Q: A histidine sits amid a mostly helical patch on our target, a universal stress protein from Actinomadura.

The target sequence is: MTACLLLVAEDSPSALDAARYAVDLAHRLGARIRAVNVIADGVLTDAVTRVSGHPDVDGRRDLAGRSVLAHIRHLAGLEDVETETVQRFGDVAECVLDEARRTRPDLIVLGRAGTSPPGGTALAPWARRVLEFAERPVLVVPGGWSRRNPGTP

The starting minibinder is: MDIFYDEPMTDKDGNPVRPLLVFVEPPLTEEQKRDVLAEVSEDYDNVEAVPGPLGRGFIRVNVPADATEAERDEILARVAAIVEKYRRR

Structure prediction before any mutation:
């Protein structure tokens, strides 16, 4: 049975760094990746779409998520890493935990900011919930590990 | 610059397409994005402005699925040239 990494995919620097790390790790392990992108679903956003008459409001959010997943598929393909992608709608932590329960990955991979802000945390609230409630091992990738020049503001 | 074809899909009108995606690091300015979109749209009919990872994605060219490999290669090369032209300005 091929090992599976469940990667949380977002359009953020830390999530993209985690994706690069996950692809490299999967390549080294001969593992496959399941990448999940969660689009936060909001009643007001849906209502604005219908009222505004703009056909692409929900489509733009969908396209953004699909673009992140397409990027991950591209990165994984360059390393011959088998990749499955899925888009979920709803609460990020709930969707990630549900994916982990259903698919039983060997490892959940998520990113965090490279440094903690003063008086704050490097982890998003959804990531803290995943760490607290996951029944599968979780790997946290710090931002900045290999993507950017460390000296750049 | 990453420019590549993604998995086959169906566009909003039901047509089978191969999406060609463009991601640029560092991100293009909004003016550069508009100029690229305008010029690419002169050559190709099914072009969308899309948000992408950290602003790196900005267009998708939905190439007809029945295009040959040679045609896809030519389209990729042409789009890449247009992007590079405006990126260097």
């Amino acid at each position: 049975m091929t090992a599976c990494l469940l990667l949380v995919a977002e359009d953020s620097p830390s999530a993209l760094d985690a994706a690069r790390y996950a692809v490299d790790l999967a390549h080294r392990l001969g593992a496959r990746i399941r990448a999940v992108n969660v689009i936060a679903d909001g009643v007001l956003t849906d209502a604005v779409t219908r009222v505004s008459g703009h056909p692409d409001v929900d489509g733009r959010r969908d396209l953004a998520g699909r673009s992140v997943l397409a990027h991950i598929r591209h990165l994984a393909g360059l390393e011959d890493v088998e990749t499955e992608t899925v888009q979920r709608f709803g609460d990020v932590a709930e969707c990630v935990l549900d994916e982990a329960r259903r698919t039983r990955p060997d490892l959940i991979v998520l990113g965090r900011a490279g440094t903690s802000p003063p008086g704050g945390t490097a982890l998003a609230p959804w990531a803290r919930r995943v760490l607290e409630f996951a029944e599968r091992p979780v790997l946290v990738v710090p931002g900045g590990w290999s993507r950017r020049n460390p000296g750049t503001p | 610059m990453d420019i590549f074809y993604d998995e086959p899909m169906t566009d909003k009108d039901g047509n089978p397409v191969r999406p060609l995606l463009v991601f640029v690091e560092p991100p293009l300015t909004e003016e550069q994005k508009r100029d690229v979109l305008a010029e690419v749209s002169e050559d190709y009919d099914n072009v969308e402005a899309v948000p992408g990872p950290l602003g790196r994605g900005f267009i998708r060219v939905n190439v007809p699925a029945d295009a040959t490999e040679a045609e896809r290669d030519e389209i990729l090369a042409r789009v890449a040239a247009i992007v590079e032209k405006y990126r260097r300005r």

How do they meet?

A: Binder strands and loops lie against the target helix carrying that histidine, His71, and reach the nearby stretch from Asp11 to Leu16. Every structure and effect on binding here is computed, not measured. Each substitution is made in the baseline, meaning the best binder so far.

Q: Does leucine in place of Asp2 make the predicted association less stable?

A: Yes, it does. Both side chains touch target His74 from the first strand, but binder Pro53 loses contact with target Leu16. Asp2 stays.

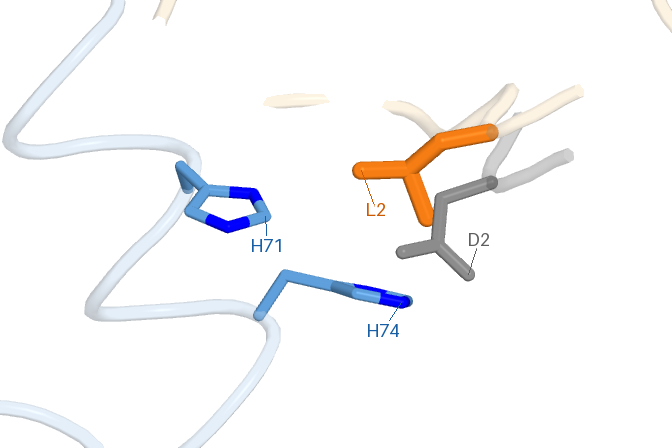
Leucine in place of Asp2, with the old side chain gray, the new one orange, and target His71 and His74 blue. The close-ups each come from a single predicted structure, whose polar contacts are dashed; the text counts only contacts that most of the models share.

Q: Is glycine in place of Leu54 predicted to strengthen or weaken binding?

A: Neither, so Leu54 stays. This loop position keeps a backbone hydrogen bond to target Asp11 but stops touching Ser12, Pro13 and Leu16. The binder shifts, bringing its Asp2 and Phe4 against target His71, which may compensate.

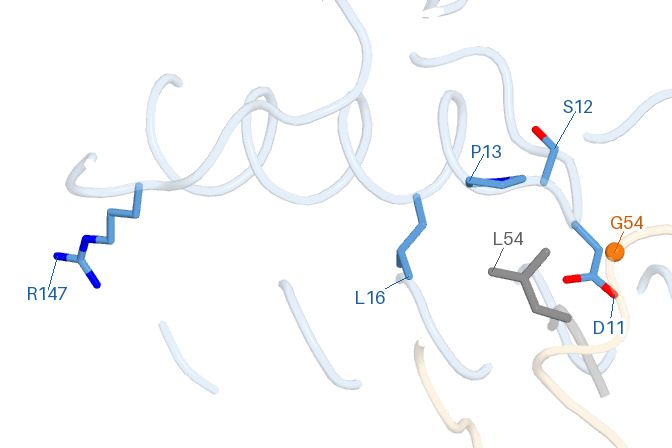
Glycine in place of Leu54, with target Asp11, Ser12, Pro13 and Leu16.

Q: Which is modelled to bind more tightly, the baseline or the mutant with isoleucine in place of Phe4?

A: The baseline. Phe4, on the first strand, rests against target Ala70 and His74, whereas the mutant has no reliable placement. A branched side chain may fit there less well than a flat ring.

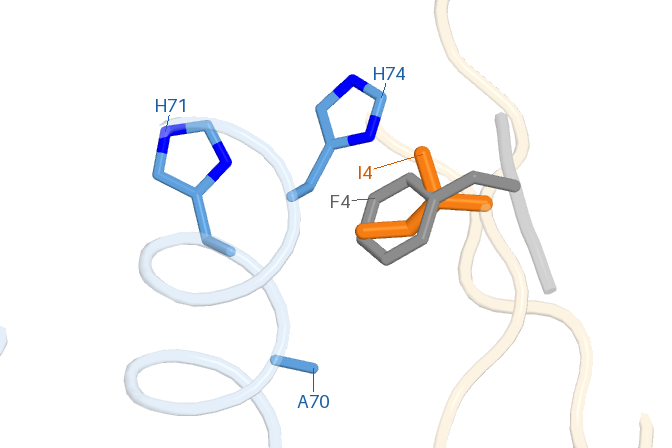
Isoleucine in place of Phe4, with target Ala70, His71 and His74.

Q: True or false: asparagine in place of Asp6 weakens predicted binding.

A: True, and greatly. This loop aspartate touches target Ala70 and forms a salt bridge with Arg73. Asparagine, similar in size but neutral, leaves the docking uncertain, suggesting that the charge matters.

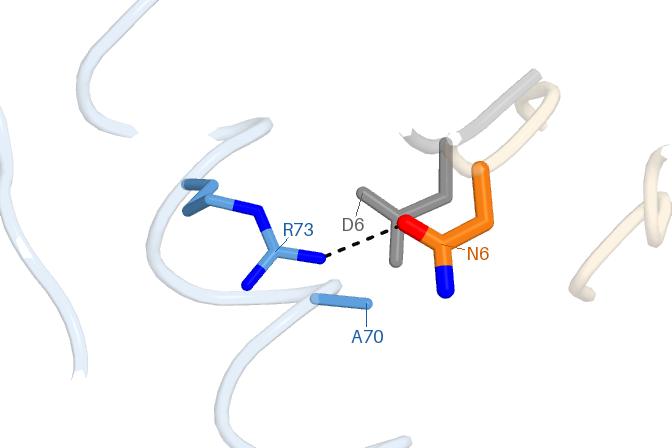
Asparagine in place of Asp6, with target Ala70 and Arg73.

Q: What's the verdict on methionine in place of Glu25?

A: Unfavourable, with weaker predicted binding. Neither residue consistently reaches the target from this loop, so the contacts don't explain the loss.

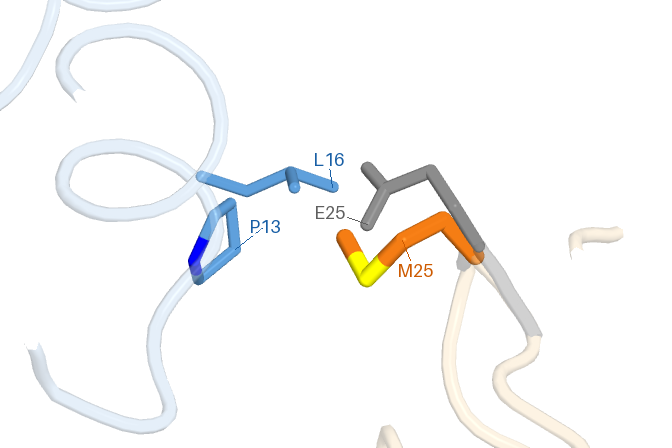
Methionine in place of Glu25, with target Pro13 and Leu16, the old binder overlaid on the new pose.

Q: How does phenylalanine in place of Asp6 compare with the baseline in predicted affinity?

A: It falls far short. No convincing arrangement emerges, plausibly because a bulky, neutral ring cannot replace the salt bridge to target Arg73.

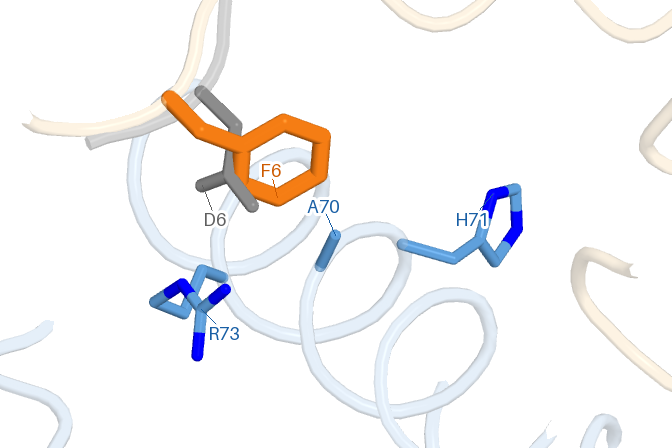
Phenylalanine in place of Asp6, overlaid on the earlier pose, with target Ala70, His71 and Arg73.

Q: Does glutamine in place of Phe4 make the modelled complex less stable?

A: Yes, much less. The binder's position becomes unclear; a flexible, polar amide probably cannot cover target Ala70 and His74 as the ring does.

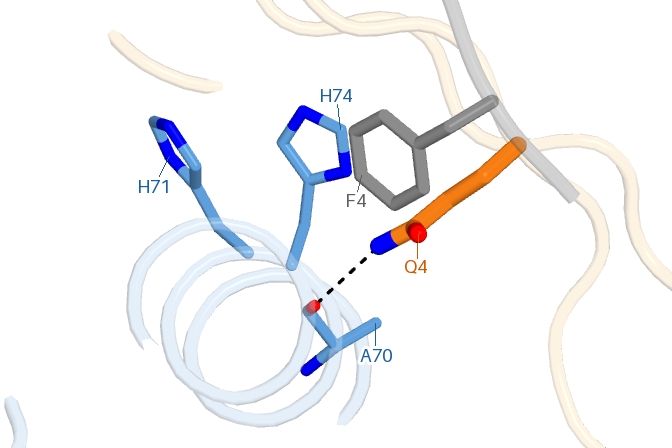
Glutamine in place of Phe4, with target Ala70, His71 and His74.

Q: Is histidine in place of Glu7 expected to strengthen or weaken binding?

A: Neither; predicted binding stays about the same. Histidine still touches target Arg73 from the loop, without glutamate's salt bridge, so that bridge seems dispensable. The baseline keeps Glu7.

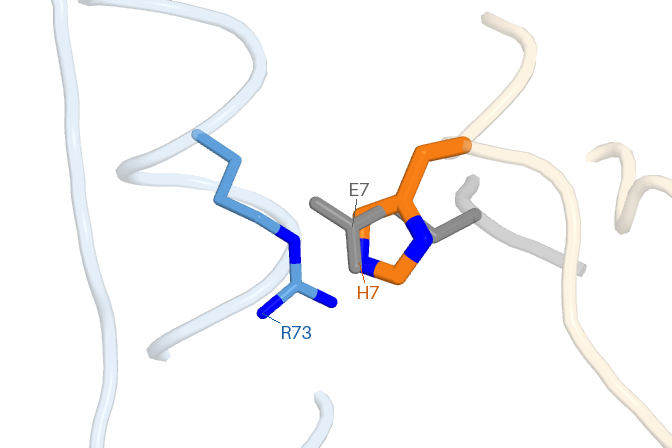
Histidine in place of Glu7, with target Arg73.

Q: Which has tighter computed binding, the baseline or the mutant with leucine in place of Val61?

A: They look equivalent, and Val61 stays. Neither hydrophobic side chain makes lasting contact with the target from this fifth-strand position.

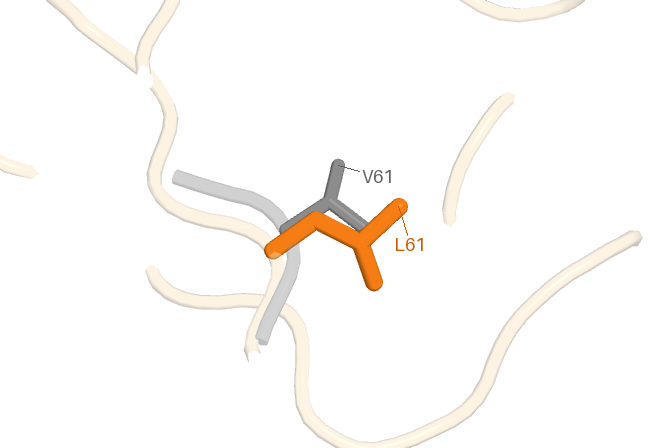
Leucine in place of Val61, with no target residue near enough to draw.

Q: True or false: leucine in place of Phe4 loosens predicted binding.

A: True, by a wide margin. The mutant cannot be placed with confidence, suggesting that hydrophobicity alone is not enough beside target Ala70 and His74.

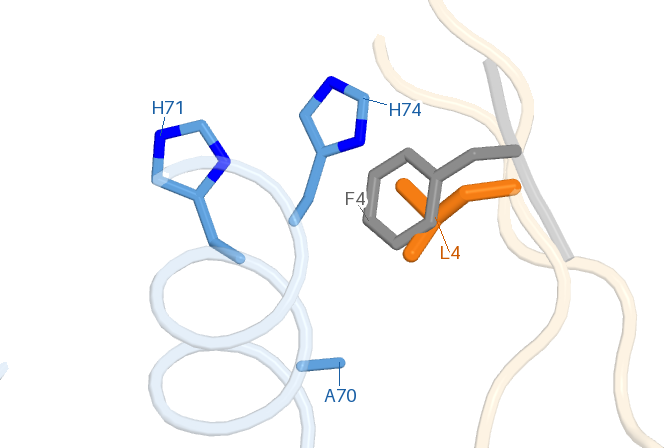
Leucine in place of Phe4, with target Ala70, His71 and His74.

Q: What's the verdict on arginine in place of Val50?

A: Neutral, with predicted binding essentially unchanged. This fourth-strand position loses its hydrophobic contact with target Leu63, perhaps offset by a shift that brings binder Asp2 and Phe4 onto target His71. Val50 stays.

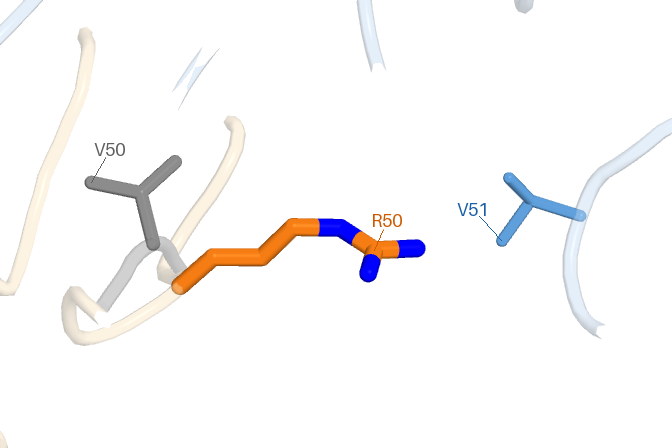
Arginine in place of Val50, with target Val51, the old binder overlaid on the new pose.

Q: How does leucine in place of Asp6 compare with the baseline in expected affinity?

A: It falls well below, with no dependable binding geometry. Like asparagine and phenylalanine, leucine offers target Arg73 no negative charge, the likely common cause.

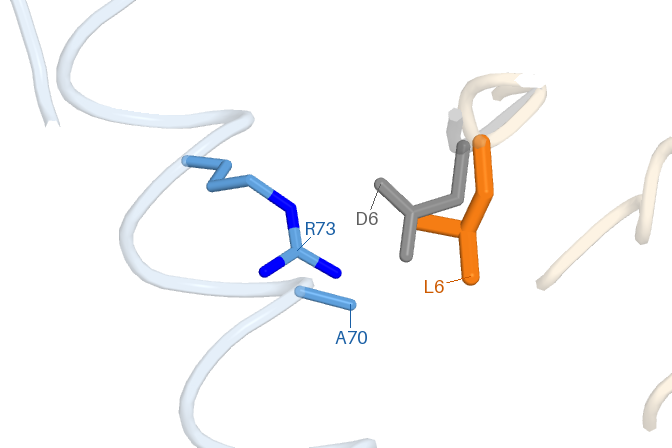
Leucine in place of Asp6, overlaid on the earlier pose, with target Ala70 and Arg73.

Q: Does alanine in place of Phe4 destabilise the predicted association?

A: Yes, severely. The docking is uncertain, and a methyl group presumably covers little of target Ala70 and His74. All four replacements lack an aromatic ring, which appears to be the key feature.

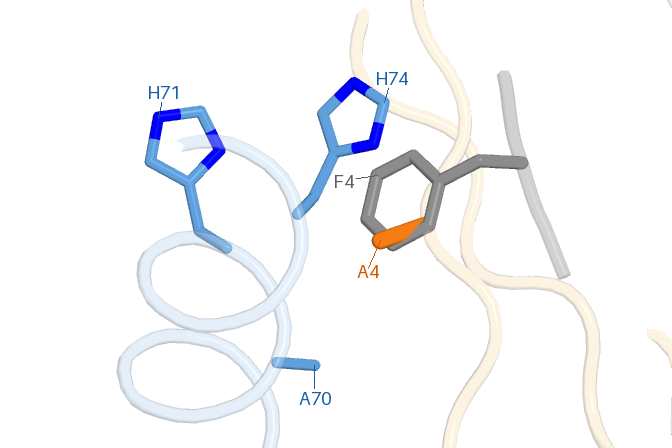
Alanine in place of Phe4, overlaid on the earlier pose, with target Ala70, His71 and His74.

Q: Is leucine in place of Phe23 predicted to strengthen or weaken binding?

A: Neither, so Phe23 stays. From the third strand, leucine still meets target His71 but not Ser67, and binder Pro51 and Pro53 lose contacts with target Ser67 and Leu16, respectively. This ring seems more replaceable than Phe4.

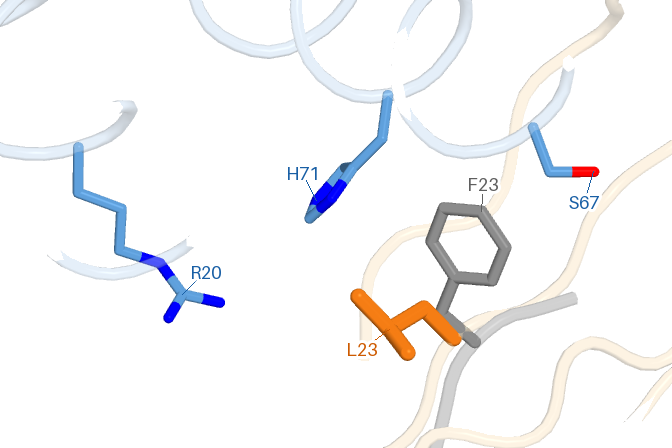
Leucine in place of Phe23, with target Arg20, Ser67 and His71.

Q: Which is predicted to bind more tightly, the baseline or the mutant with aspartate in place of Glu48?

A: Neither, and the baseline stands. Glu48, on the fourth strand, only grazes target Leu63, so the shorter acid probably loses little by falling out of reach.

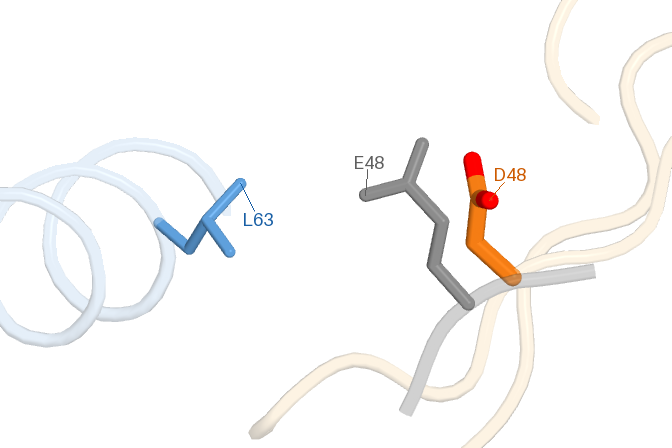
Aspartate in place of Glu48, with target Leu63.

Q: True or false: phenylalanine in place of Arg56 weakens modelled binding.

A: False; it is predicted to bind more tightly and becomes the baseline. Arginine has no regular target partner from the fifth strand, whereas phenylalanine lies against target Asp11, Ser12 and Pro13, with a backbone hydrogen bond to Asp11. The ring may supply a broad surface suited to that stretch. The binder also shifts: its Asp2 and Phe4 engage target His71, while its Glu7 leaves target Arg73 and its Pro51 loses a hydrogen bond to target Ser67.

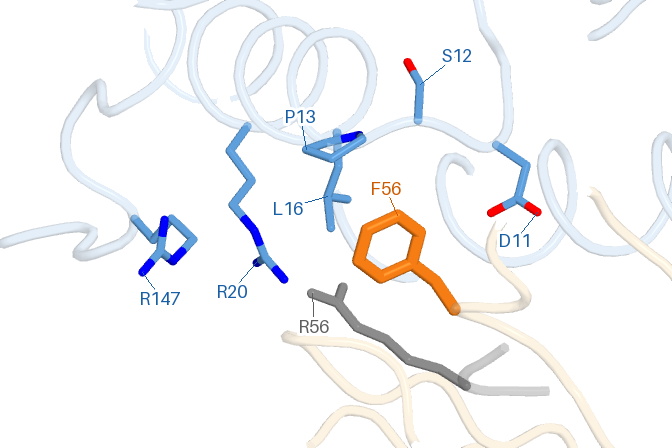
Phenylalanine in place of Arg56, with target Asp11, Ser12, Pro13 and Leu16.

Q: What's the verdict on tyrosine in place of Phe58?

A: Favourable: predicted binding improves, and Tyr58 joins Phe56 in the baseline. Phenylalanine here on the fifth strand makes no persistent target contact. Tyrosine sits against target Ser67, Val68 and His71 and hydrogen-bonds to His71, presumably through its added hydroxyl. That apparently outweighs binder Val50 parting from target Leu63 and Ala64.

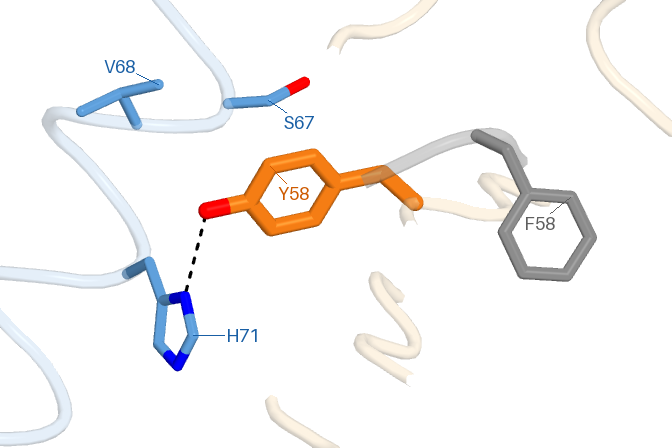
Tyrosine in place of Phe58, with target Ser67, Val68 and His71.

Q: How does lysine in place of Pro53 compare with this baseline in predicted affinity?

A: It outperforms the baseline and is kept. Proline, on the fourth strand, only brushes target Arg60 and Leu63. Lysine touches target Ser12 and forms a backbone-to-backbone hydrogen bond with Asp11. Proline restricts the backbone and lacks an amide hydrogen, so its removal may matter more than the added charge. Binder Val50 also regains target Leu63 and Ala64, and binder Leu54 meets target Pro13.

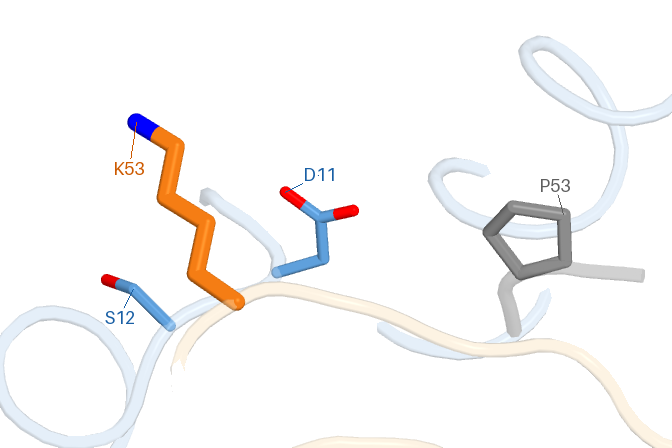
Lysine in place of Pro53, with target Asp11 and Ser12, the old binder overlaid on the new pose.

Q: Which design is best overall?

A: The one combining Lys53, Phe56 and Tyr58. Its predicted binding is far better than the starting design's, and its interface is modelled with confidence.

Its sequence is: MDIFYDEPMTDKDGNPVRPLLVFVEPPLTEEQKRDVLAEVSEDYDNVEAVPGKLGFGYIRVNVPADATEAERDEILARVAAIVEKYRRR

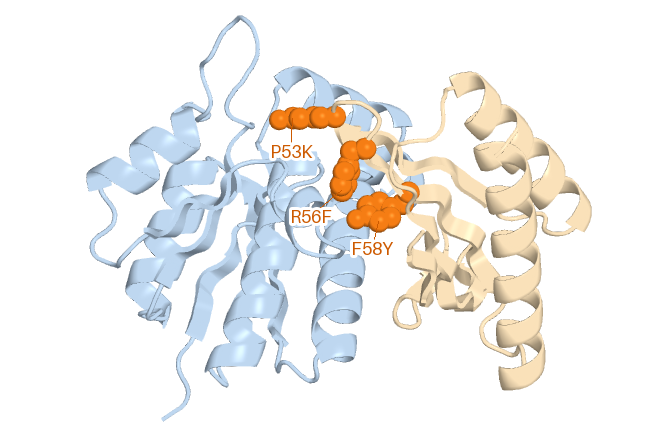
The final complex, with the target pale blue, the binder pale orange and the substituted side chains as orange spheres.

Q: What does this target want from a binder?

A: The predictions favour an aromatic ring at binder position 4, against target Ala70, His71 and His74, and aspartate at position 6, which ends up bridging target Arg66 and Arg73. They also favour phenylalanine at 56, covering target Asp11 to Pro13, Leu16 and Val68; tyrosine at 58, hydrogen-bonding to target His71; and a residue such as lysine at 53, whose backbone can pair with target Asp11.

Binder positions 7, 23, 48, 50, 54 and 61 each tolerate the one substitution tried in the starting design. The predictions argue against leucine at 2 and methionine at 25, and most strongly against giving up the ring at 4 or the negative charge at 6.